Nanobody design against a Haloplanus rallus protein

The target is the alpha-D-phosphohexomutase C-terminal domain-containing protein of Haloplanus rallus.

Target sequence: MWPAETLCPDGPLAACKLAELVATNGPLADLVAEIPTYPIRRQNIEVAAPEKATLIDRVASLVTERYDASSITTLDGVRIETETGWMLIRASGTQPLVRLTAEARTDDDVERLLAEAENLVATARSEE

Starting nanobody, numbered sequentially along the chain: QVQLQESGGGLVQAGGSLRLSCAASERIRSVFAMGWFRQAPGREREFLAQIYWGAGRPYYAESVKDRTTISRDNAKNTVYLEMNNLNADDTGIYFCAAALGAVSTDEEDYDYWGQGTQVTVSS

The predicted pose of the binder on its target:
Amino acid sequence: MWPAETLCPDGPLAACKLAELVATNGPLADLVAEIPTYPIRRQNIEVAAPEKATLIDRVASLVTERYDASSITTLDGVRIETETGWMLIRASGTQPLVRLTAEARTDDDVERLLAEAENLVATARSEE
Amino acid sequence: QVQLQESGGGLVQAGGSLRLSCAASERIRSVFAMGWFRQAPGREREFLAQIYWGAGRPYYAESVKDRTTISRDNAKNTVYLEMNNLNADDTGIYFCAAALGAVSTDEEDYDYWGQGTQVTVSS
Repeated sequence: MWPAETLCPDGPLAACKLAELVATNGPLADLVAEIPTYPIRRQNIEVAAPEKATLIDRVASLVTERYDASSITTLDGVRIETETGWMLIRASGTQPLVRLTAEARTDDDVERLLAEAENLVATARSEE
Repeated sequence: QVQLQESGGGLVQAGGSLRLSCAASERIRSVFAMGWFRQAPGREREFLAQIYWGAGRPYYAESVKDRTTISRDNAKNTVYLEMNNLNADDTGIYFCAAALGAVSTDEEDYDYWGQGTQVTVSS
């Protein structure tokens, strides 16, 4: 079994609670040990609540101009897959902020993806 | 069309500093990053530094990061390069460049280029 987030179809990781669990018997423990873990980091950017949706729309437009369409998903925020990992720009549902998330194989690549995501948001804000 | 113009080059003594600026003739719509490259005589052009234009976040080539600063002034459409403790290997033509898309340290990612300014370091 892989981490709950990738193996559980929905629900929070804690609530998913692998039904069988990671009860940590021999075979399950062996499977869990084989799952690679990649660095993932998040960053918040303050954005007034009424501006959040417009900002995300502008980010989506910028991303469409800069990245291949096959690497972009806009179902919930803007997600971009790259050769080194992925980044996600999403408005918080309840807080006056936009969240940046990036995952990659190395810490350095995560930092670069977060920097790109930060720049996309900043560019969208400066262009109206 | 948009033109990039470097200034601040010239003769500098070893151990000295340079401060270059690069002004765009007009605001570049949707500029993603601006950067500095240099070309020493007989060598390929090399990346020195870039700054993400919206966020203002810099990134430096490892070889020069300890003595180099890139900055920008959004209102003036200008990017700056400061480099300290110069030596003869720093002699060359310094170019500024602007990118509309995502960048790496590869010069092919840059869409607009200045004509360059000569920096000569005397020994």

Every structure and outcome here is computed, and none comes from a binding experiment.

1. What does P58A, in the binder's CDR2, do to the starting design? Prediction: affinity is about unchanged. Neither proline nor alanine makes steady contact with the target, although the binder's Ala102 now rests against target Glu116. The starting design remains the current lead.

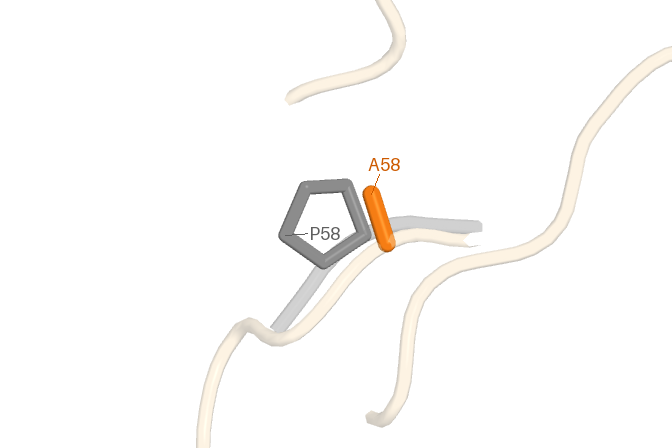
P58A, with no target residue near enough to draw; close-ups show old side chains in gray, new ones in orange and target residues in blue. These views use one predicted model apiece and draw its polar contacts as dashes; the text follows the consensus of the predictions, so the two can differ.

2. How does S30N/Y52W, spanning CDR1 and CDR2, fare? Prediction: the modelled interface deteriorates sharply, leaving no reliable pose. In the current lead, Ser30 makes a backbone hydrogen bond to target Arg66, and Tyr52 lies against Ala115, Glu116 and Asn119 on a target helix. Either mutation could be responsible.

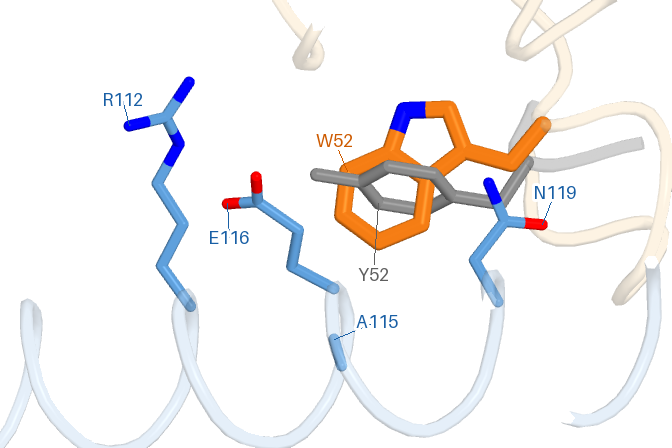
Y52W beside target Arg112, Ala115, Glu116 and Asn119.

3. What if the ring moves along CDR2, with Y52N/G54Y? Prediction: this is expected to hurt badly, and the binder cannot be placed with confidence. Asparagine probably covers less of the helix than Tyr52, while tyrosine may crowd the spot where Gly54's backbone hydrogen-bonds to target Asn119.

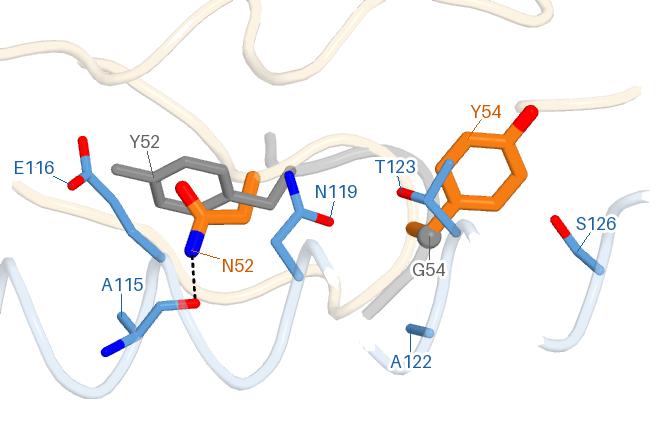
Y52N/G54Y near target Glu116, Asn119, Ala122 and Thr123.

4. And R29I/R57Y, which replaces an arginine in each of CDR1 and CDR2? Prediction: affinity falls steeply, with no convincing pose. The binder's Arg29 has no steady partner, whereas Arg57 packs against target Ala115 and forms a salt bridge with Glu118. Losing that charge pair is the likelier cause, though it is not tested alone.

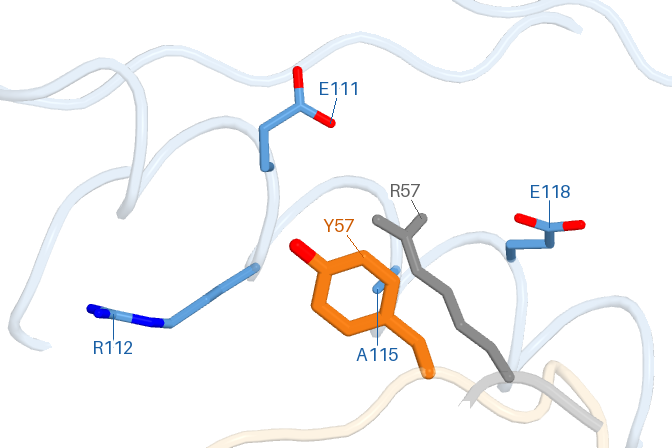
R57Y among target Glu111, Arg112, Ala115 and Glu118.

5. Does CDR2 accept Y52H/G54R? Prediction: the pair greatly diminishes computed binding, and the pose becomes uncertain. Histidine offers the target helix a smaller, more polar ring than Tyr52, and arginine puts a long, charged chain where Gly54 approaches target Asn119. Either might disrupt the fit.

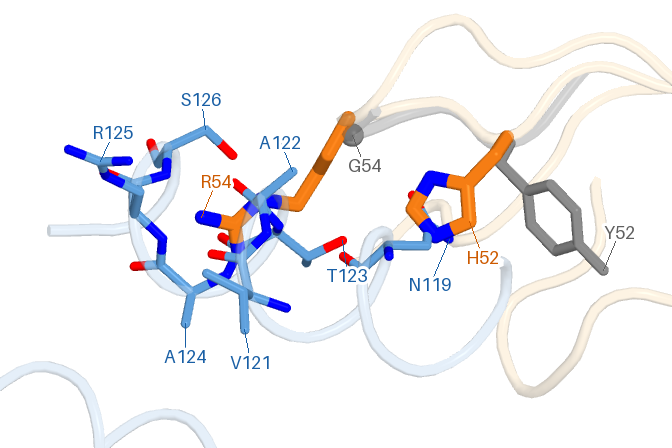
Y52H/G54R, overlaid on the earlier pose, near target Asn119, Ala122 and Thr123.

6. What comes of A55S/A102H, in CDR2 and CDR3? Prediction: the modelled interface improves, and this becomes the current lead. Ser55 keeps alanine's contact with target Glu118 and backbone hydrogen bond to Asn119, but no longer packs against Asn119. His102 still touches target Tyr67 and now also reaches Glu116, hydrogen-bonding to it. That polar link plausibly contributes, but the mutations arrive together.

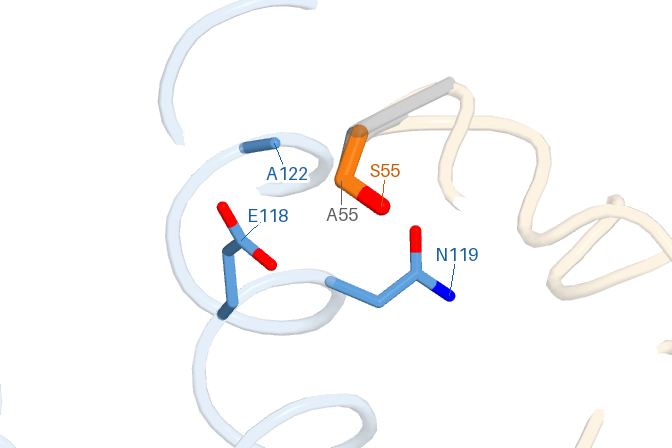
A55S beside target Glu118, Asn119 and Ala122.

7. What happens in CDR3 with H102A/S104T? Prediction: affinity decreases. Ala102 loses histidine's packing and hydrogen bond with target Glu116 and only grazes Tyr67. Thr104 gives up serine's faint contact with target Arg112. This supports a role for histidine without excluding a cost from threonine.

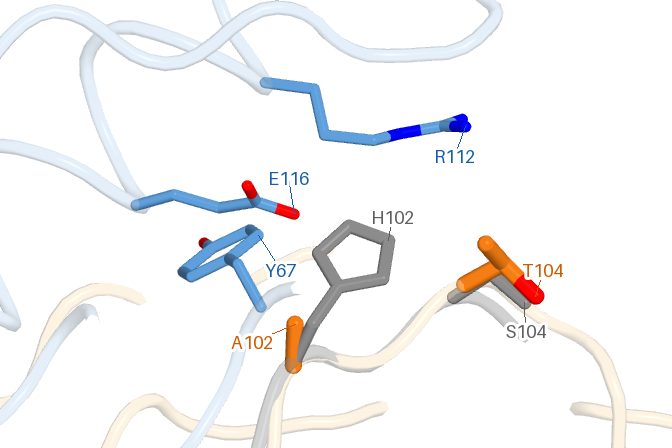
H102A/S104T with target Tyr67, Arg112 and Glu116.

8. How do tyrosines serve in CDR2 and CDR3, with R57Y/H102Y? Prediction: they are expected to hurt severely, and no dependable pose emerges. Tyr57 cannot reproduce arginine's salt bridge to target Glu118, and Tyr102 may not match histidine's hydrogen-bond geometry at target Glu116. Both R57Y variants do badly, though each carries another mutation.

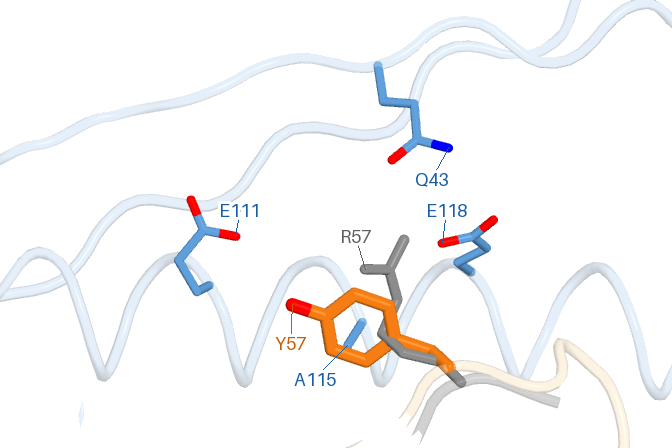
R57Y near target Glu111, Ala115 and Glu118.

9. What about F32L/T105R, in CDR1 and CDR3? Prediction: the modelled interface deteriorates greatly, with no clear placement for the binder. Phe32 sits against target Glu116, Asn119 and Leu120, its backbone hydrogen-bonded to Asn119, and leucine may fill that space poorly. Thr105 only brushes target Arg112, but an arginine there could add repulsion.

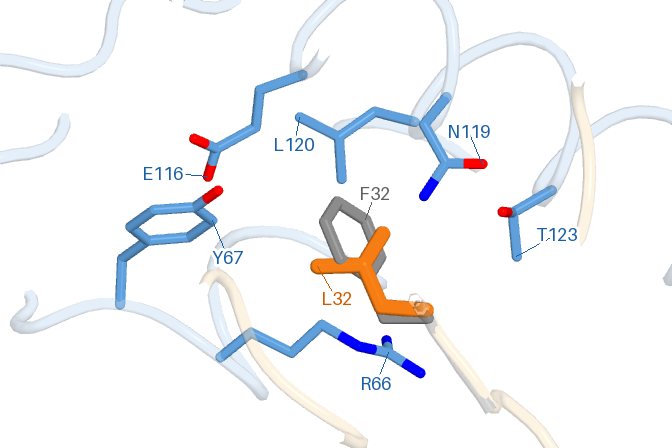
F32L, overlaid on the earlier pose, among target Arg66, Glu116, Asn119 and Leu120.

10. How much difference does one methyl group make, with G54A in CDR2? Prediction: it boosts computed binding substantially, giving a new current lead. Ala54 preserves the backbone hydrogen bond to target Asn119 and adds packing against Ala122 and Thr123. The methyl seems to fill a small gap beside the helix and may also steady the loop. This time the credit belongs to a single mutation.

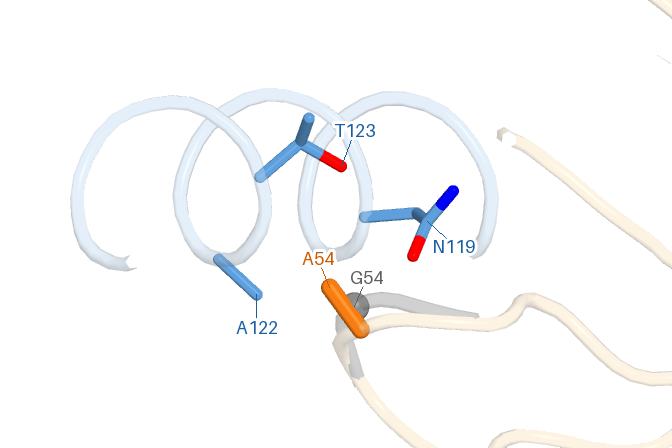
G54A against target Asn119, Ala122 and Thr123.

11. What follows from F32R/Y59N, in CDR1 and CDR2? Prediction: affinity drops heavily, and the pose is no longer trustworthy. Arg32 brings a charge to where phenylalanine meets target Leu120. Asn59 may be too short to keep tyrosine's hydrogen bond to target Asp108 and packing against Arg112.

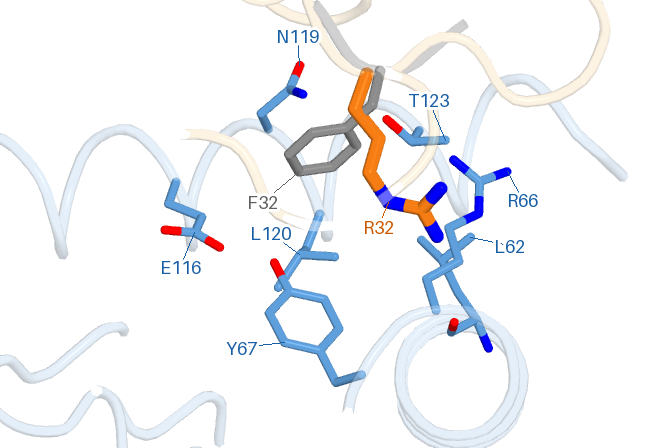
F32R, overlaid on the earlier pose, near target Arg66, Tyr67, Asn119 and Leu120.

12. Do acidic residues suit CDR1 and CDR3, as in F32D/L100E? Prediction: they are expected to do great harm, leaving the binder without a credible pose. Asp32 removes the ring and probably puts negative charge near target Glu116. Leu100 meets target Arg66 through a backbone hydrogen bond, so the part played by its replacement is unclear.

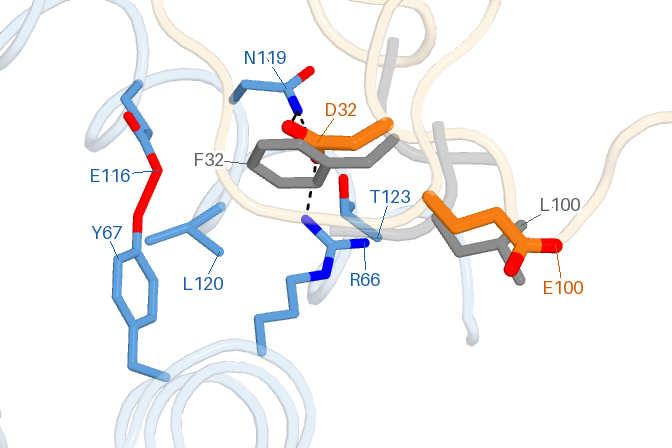
F32D/L100E near target Arg66, Tyr67, Glu116 and Leu120.

13. What does exchanging CDR2 tyrosines through Y52F/Y59H do? Prediction: affinity increases, and the variant becomes the current lead. Phe52 still covers target Ala115, Glu116 and Asn119, suggesting that the hydroxyl is dispensable. His59 keeps the hydrogen bond to target Asp108 and packing against Arg112, and now packs against Asp108 too. Elsewhere, the binder's Val103 gains a backbone hydrogen bond to target Arg112, while His102 stops packing against Glu116. Neither mutation can claim the gain alone.

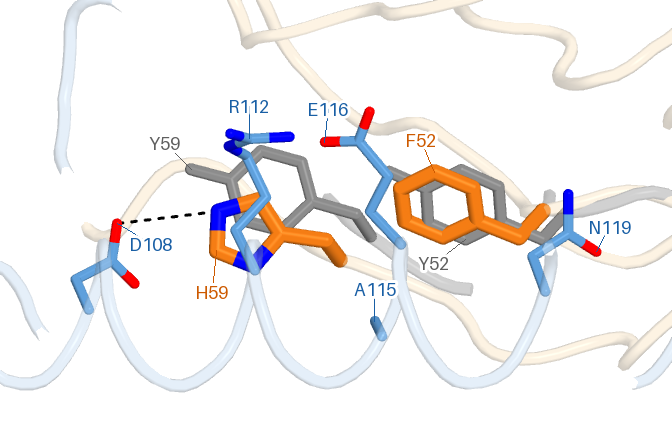
Y52F/Y59H along target Asp108, Arg112, Ala115, Glu116 and Asn119.

14. Can CDR2 take a proline, with F52P? Prediction: the modelled interface deteriorates drastically, and no firm pose is found. Proline lacks the broad face that Phe52 presents to target Ala115, Glu116 and Asn119, and its constrained backbone may distort the loop.

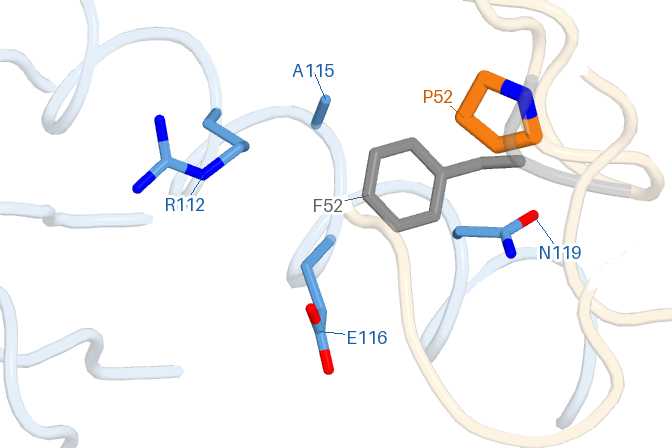
F52P beside target Arg112, Ala115, Glu116 and Asn119.

15. What does F32R do on its own in CDR1? Prediction: it strongly diminishes computed binding and leaves the pose in doubt. Arginine is thus damaging even without the Y59N of trial 11. A flexible, charged chain seems a poor substitute for the ring against target Glu116, Asn119 and Leu120.

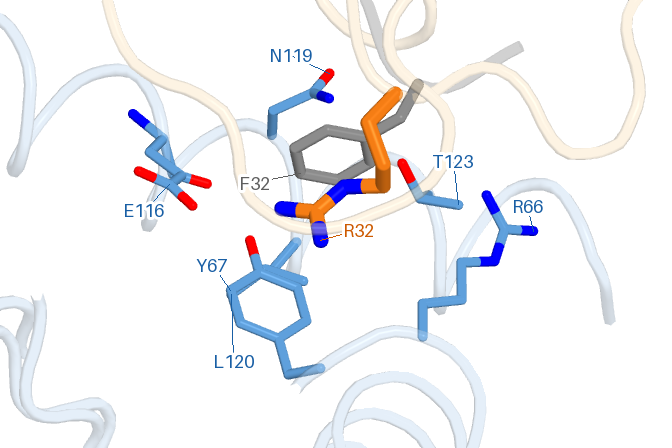
F32R, overlaid on the earlier pose, among target Arg66, Glu116, Asn119 and Leu120.

16. How does a larger ring in CDR2 perform, with F52W? Prediction: it is expected to hurt, although the pose survives. Trp52 touches the same target residues as phenylalanine. The binder's His102 and Thr105 gain packing against target Glu116 and Arg112, respectively, but Val103 loses its backbone hydrogen bond to Arg112. The extra bulk may nudge CDR3 into a poorer fit.

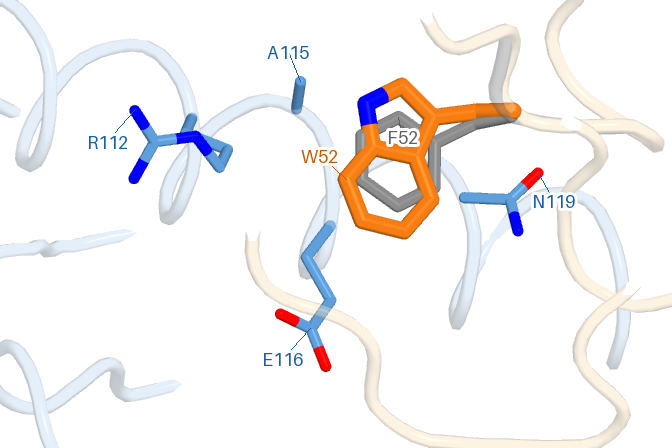
F52W against target Arg112, Ala115, Glu116 and Asn119.

17. What does a positive charge in CDR1 bring, with S30R? Prediction: affinity stays about level, so the current lead stands. Arg30 retains the backbone hydrogen bond to target Arg66, packs against that residue and forms a salt bridge with target Glu65. Its charge also lies close to that of Arg66, so attraction and repulsion may cancel.

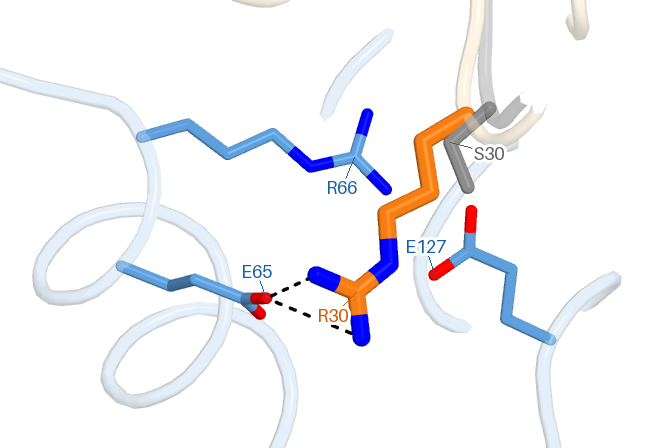
S30R near target Glu65, Arg66 and Glu127.

18. Can histidine stand in for phenylalanine in CDR2, with F52H? Prediction: affinity decreases sharply, with no well-defined pose. Histidine alone is damaging here, so trial 5 cannot be blamed simply on G54R. The target patch at Ala115, Glu116 and Asn119 apparently prefers a less polar, six-membered ring.

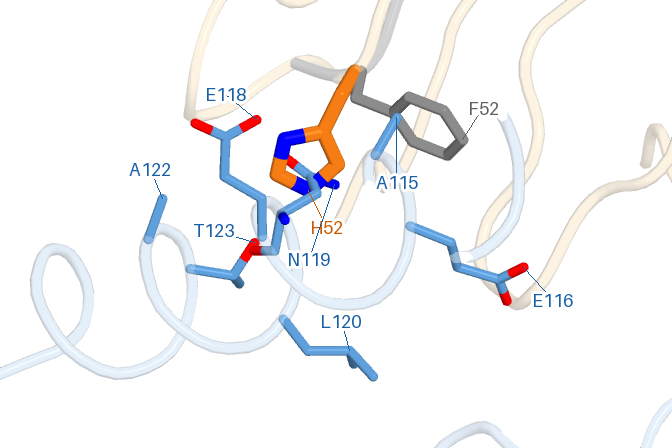
F52H, overlaid on the earlier pose, near target Ala115, Glu116 and Asn119.

The best design overall comes from trial 13 and carries Y52F/G54A/A55S/Y59H/A102H. Its interface is modelled with confidence, and its predicted binding is far better than that of the start.

Final sequence: QVQLQESGGGLVQAGGSLRLSCAASERIRSVFAMGWFRQAPGREREFLAQIFWASGRPHYAESVKDRTTISRDNAKNTVYLEMNNLNADDTGIYFCAAALGHVSTDEEDYDYWGQGTQVTVSS

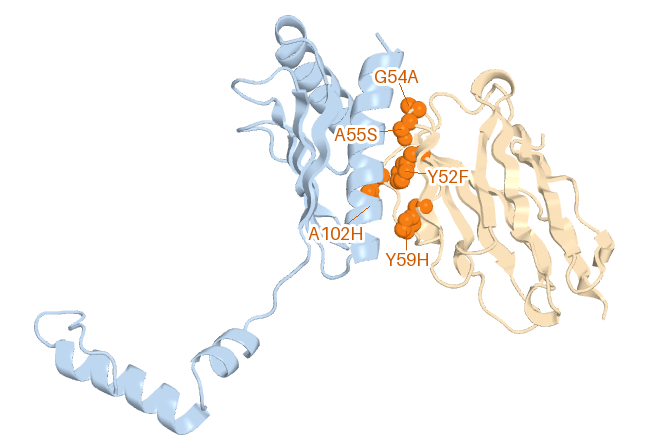
The final complex, with the target in pale blue, the binder in pale orange and side chains that differ from the start as orange spheres.

What does this target want from a binder? The predictions favor close packing along its helical surface from Asp108 to Thr123, centered on Asn119, which hydrogen-bonds to the backbone of binder residues 32, 54 and 55. They favor phenylalanine at binder position 32, phenylalanine or tyrosine at 52, and alanine at 54 to reach target Ala122 and Thr123.

Around that core, the preferred design uses polar partners for the target's acids: Ser55 and Arg57 beside Glu118, His59 at Asp108, His102 at Glu83 and Glu116, and Ser104 at Glu83. His102 also packs against target Tyr67 and Thr82. Support for these choices is less direct, since they were only changed in pairs. Backbone hydrogen bonds tie binder Ser30 and Leu100 to target Arg66, and Val103 to Arg112. Like charges remain, untested, between binder Glu62 and target Asp108, and between binder Asp109 and target Glu83.

The predictions argue against arginine at binder position 32 and against proline, histidine or tryptophan at 52. Leucine or aspartate at 32, asparagine at 52, bulky residues at 54 and tyrosine at 57 are also suspect, though seen only alongside other mutations.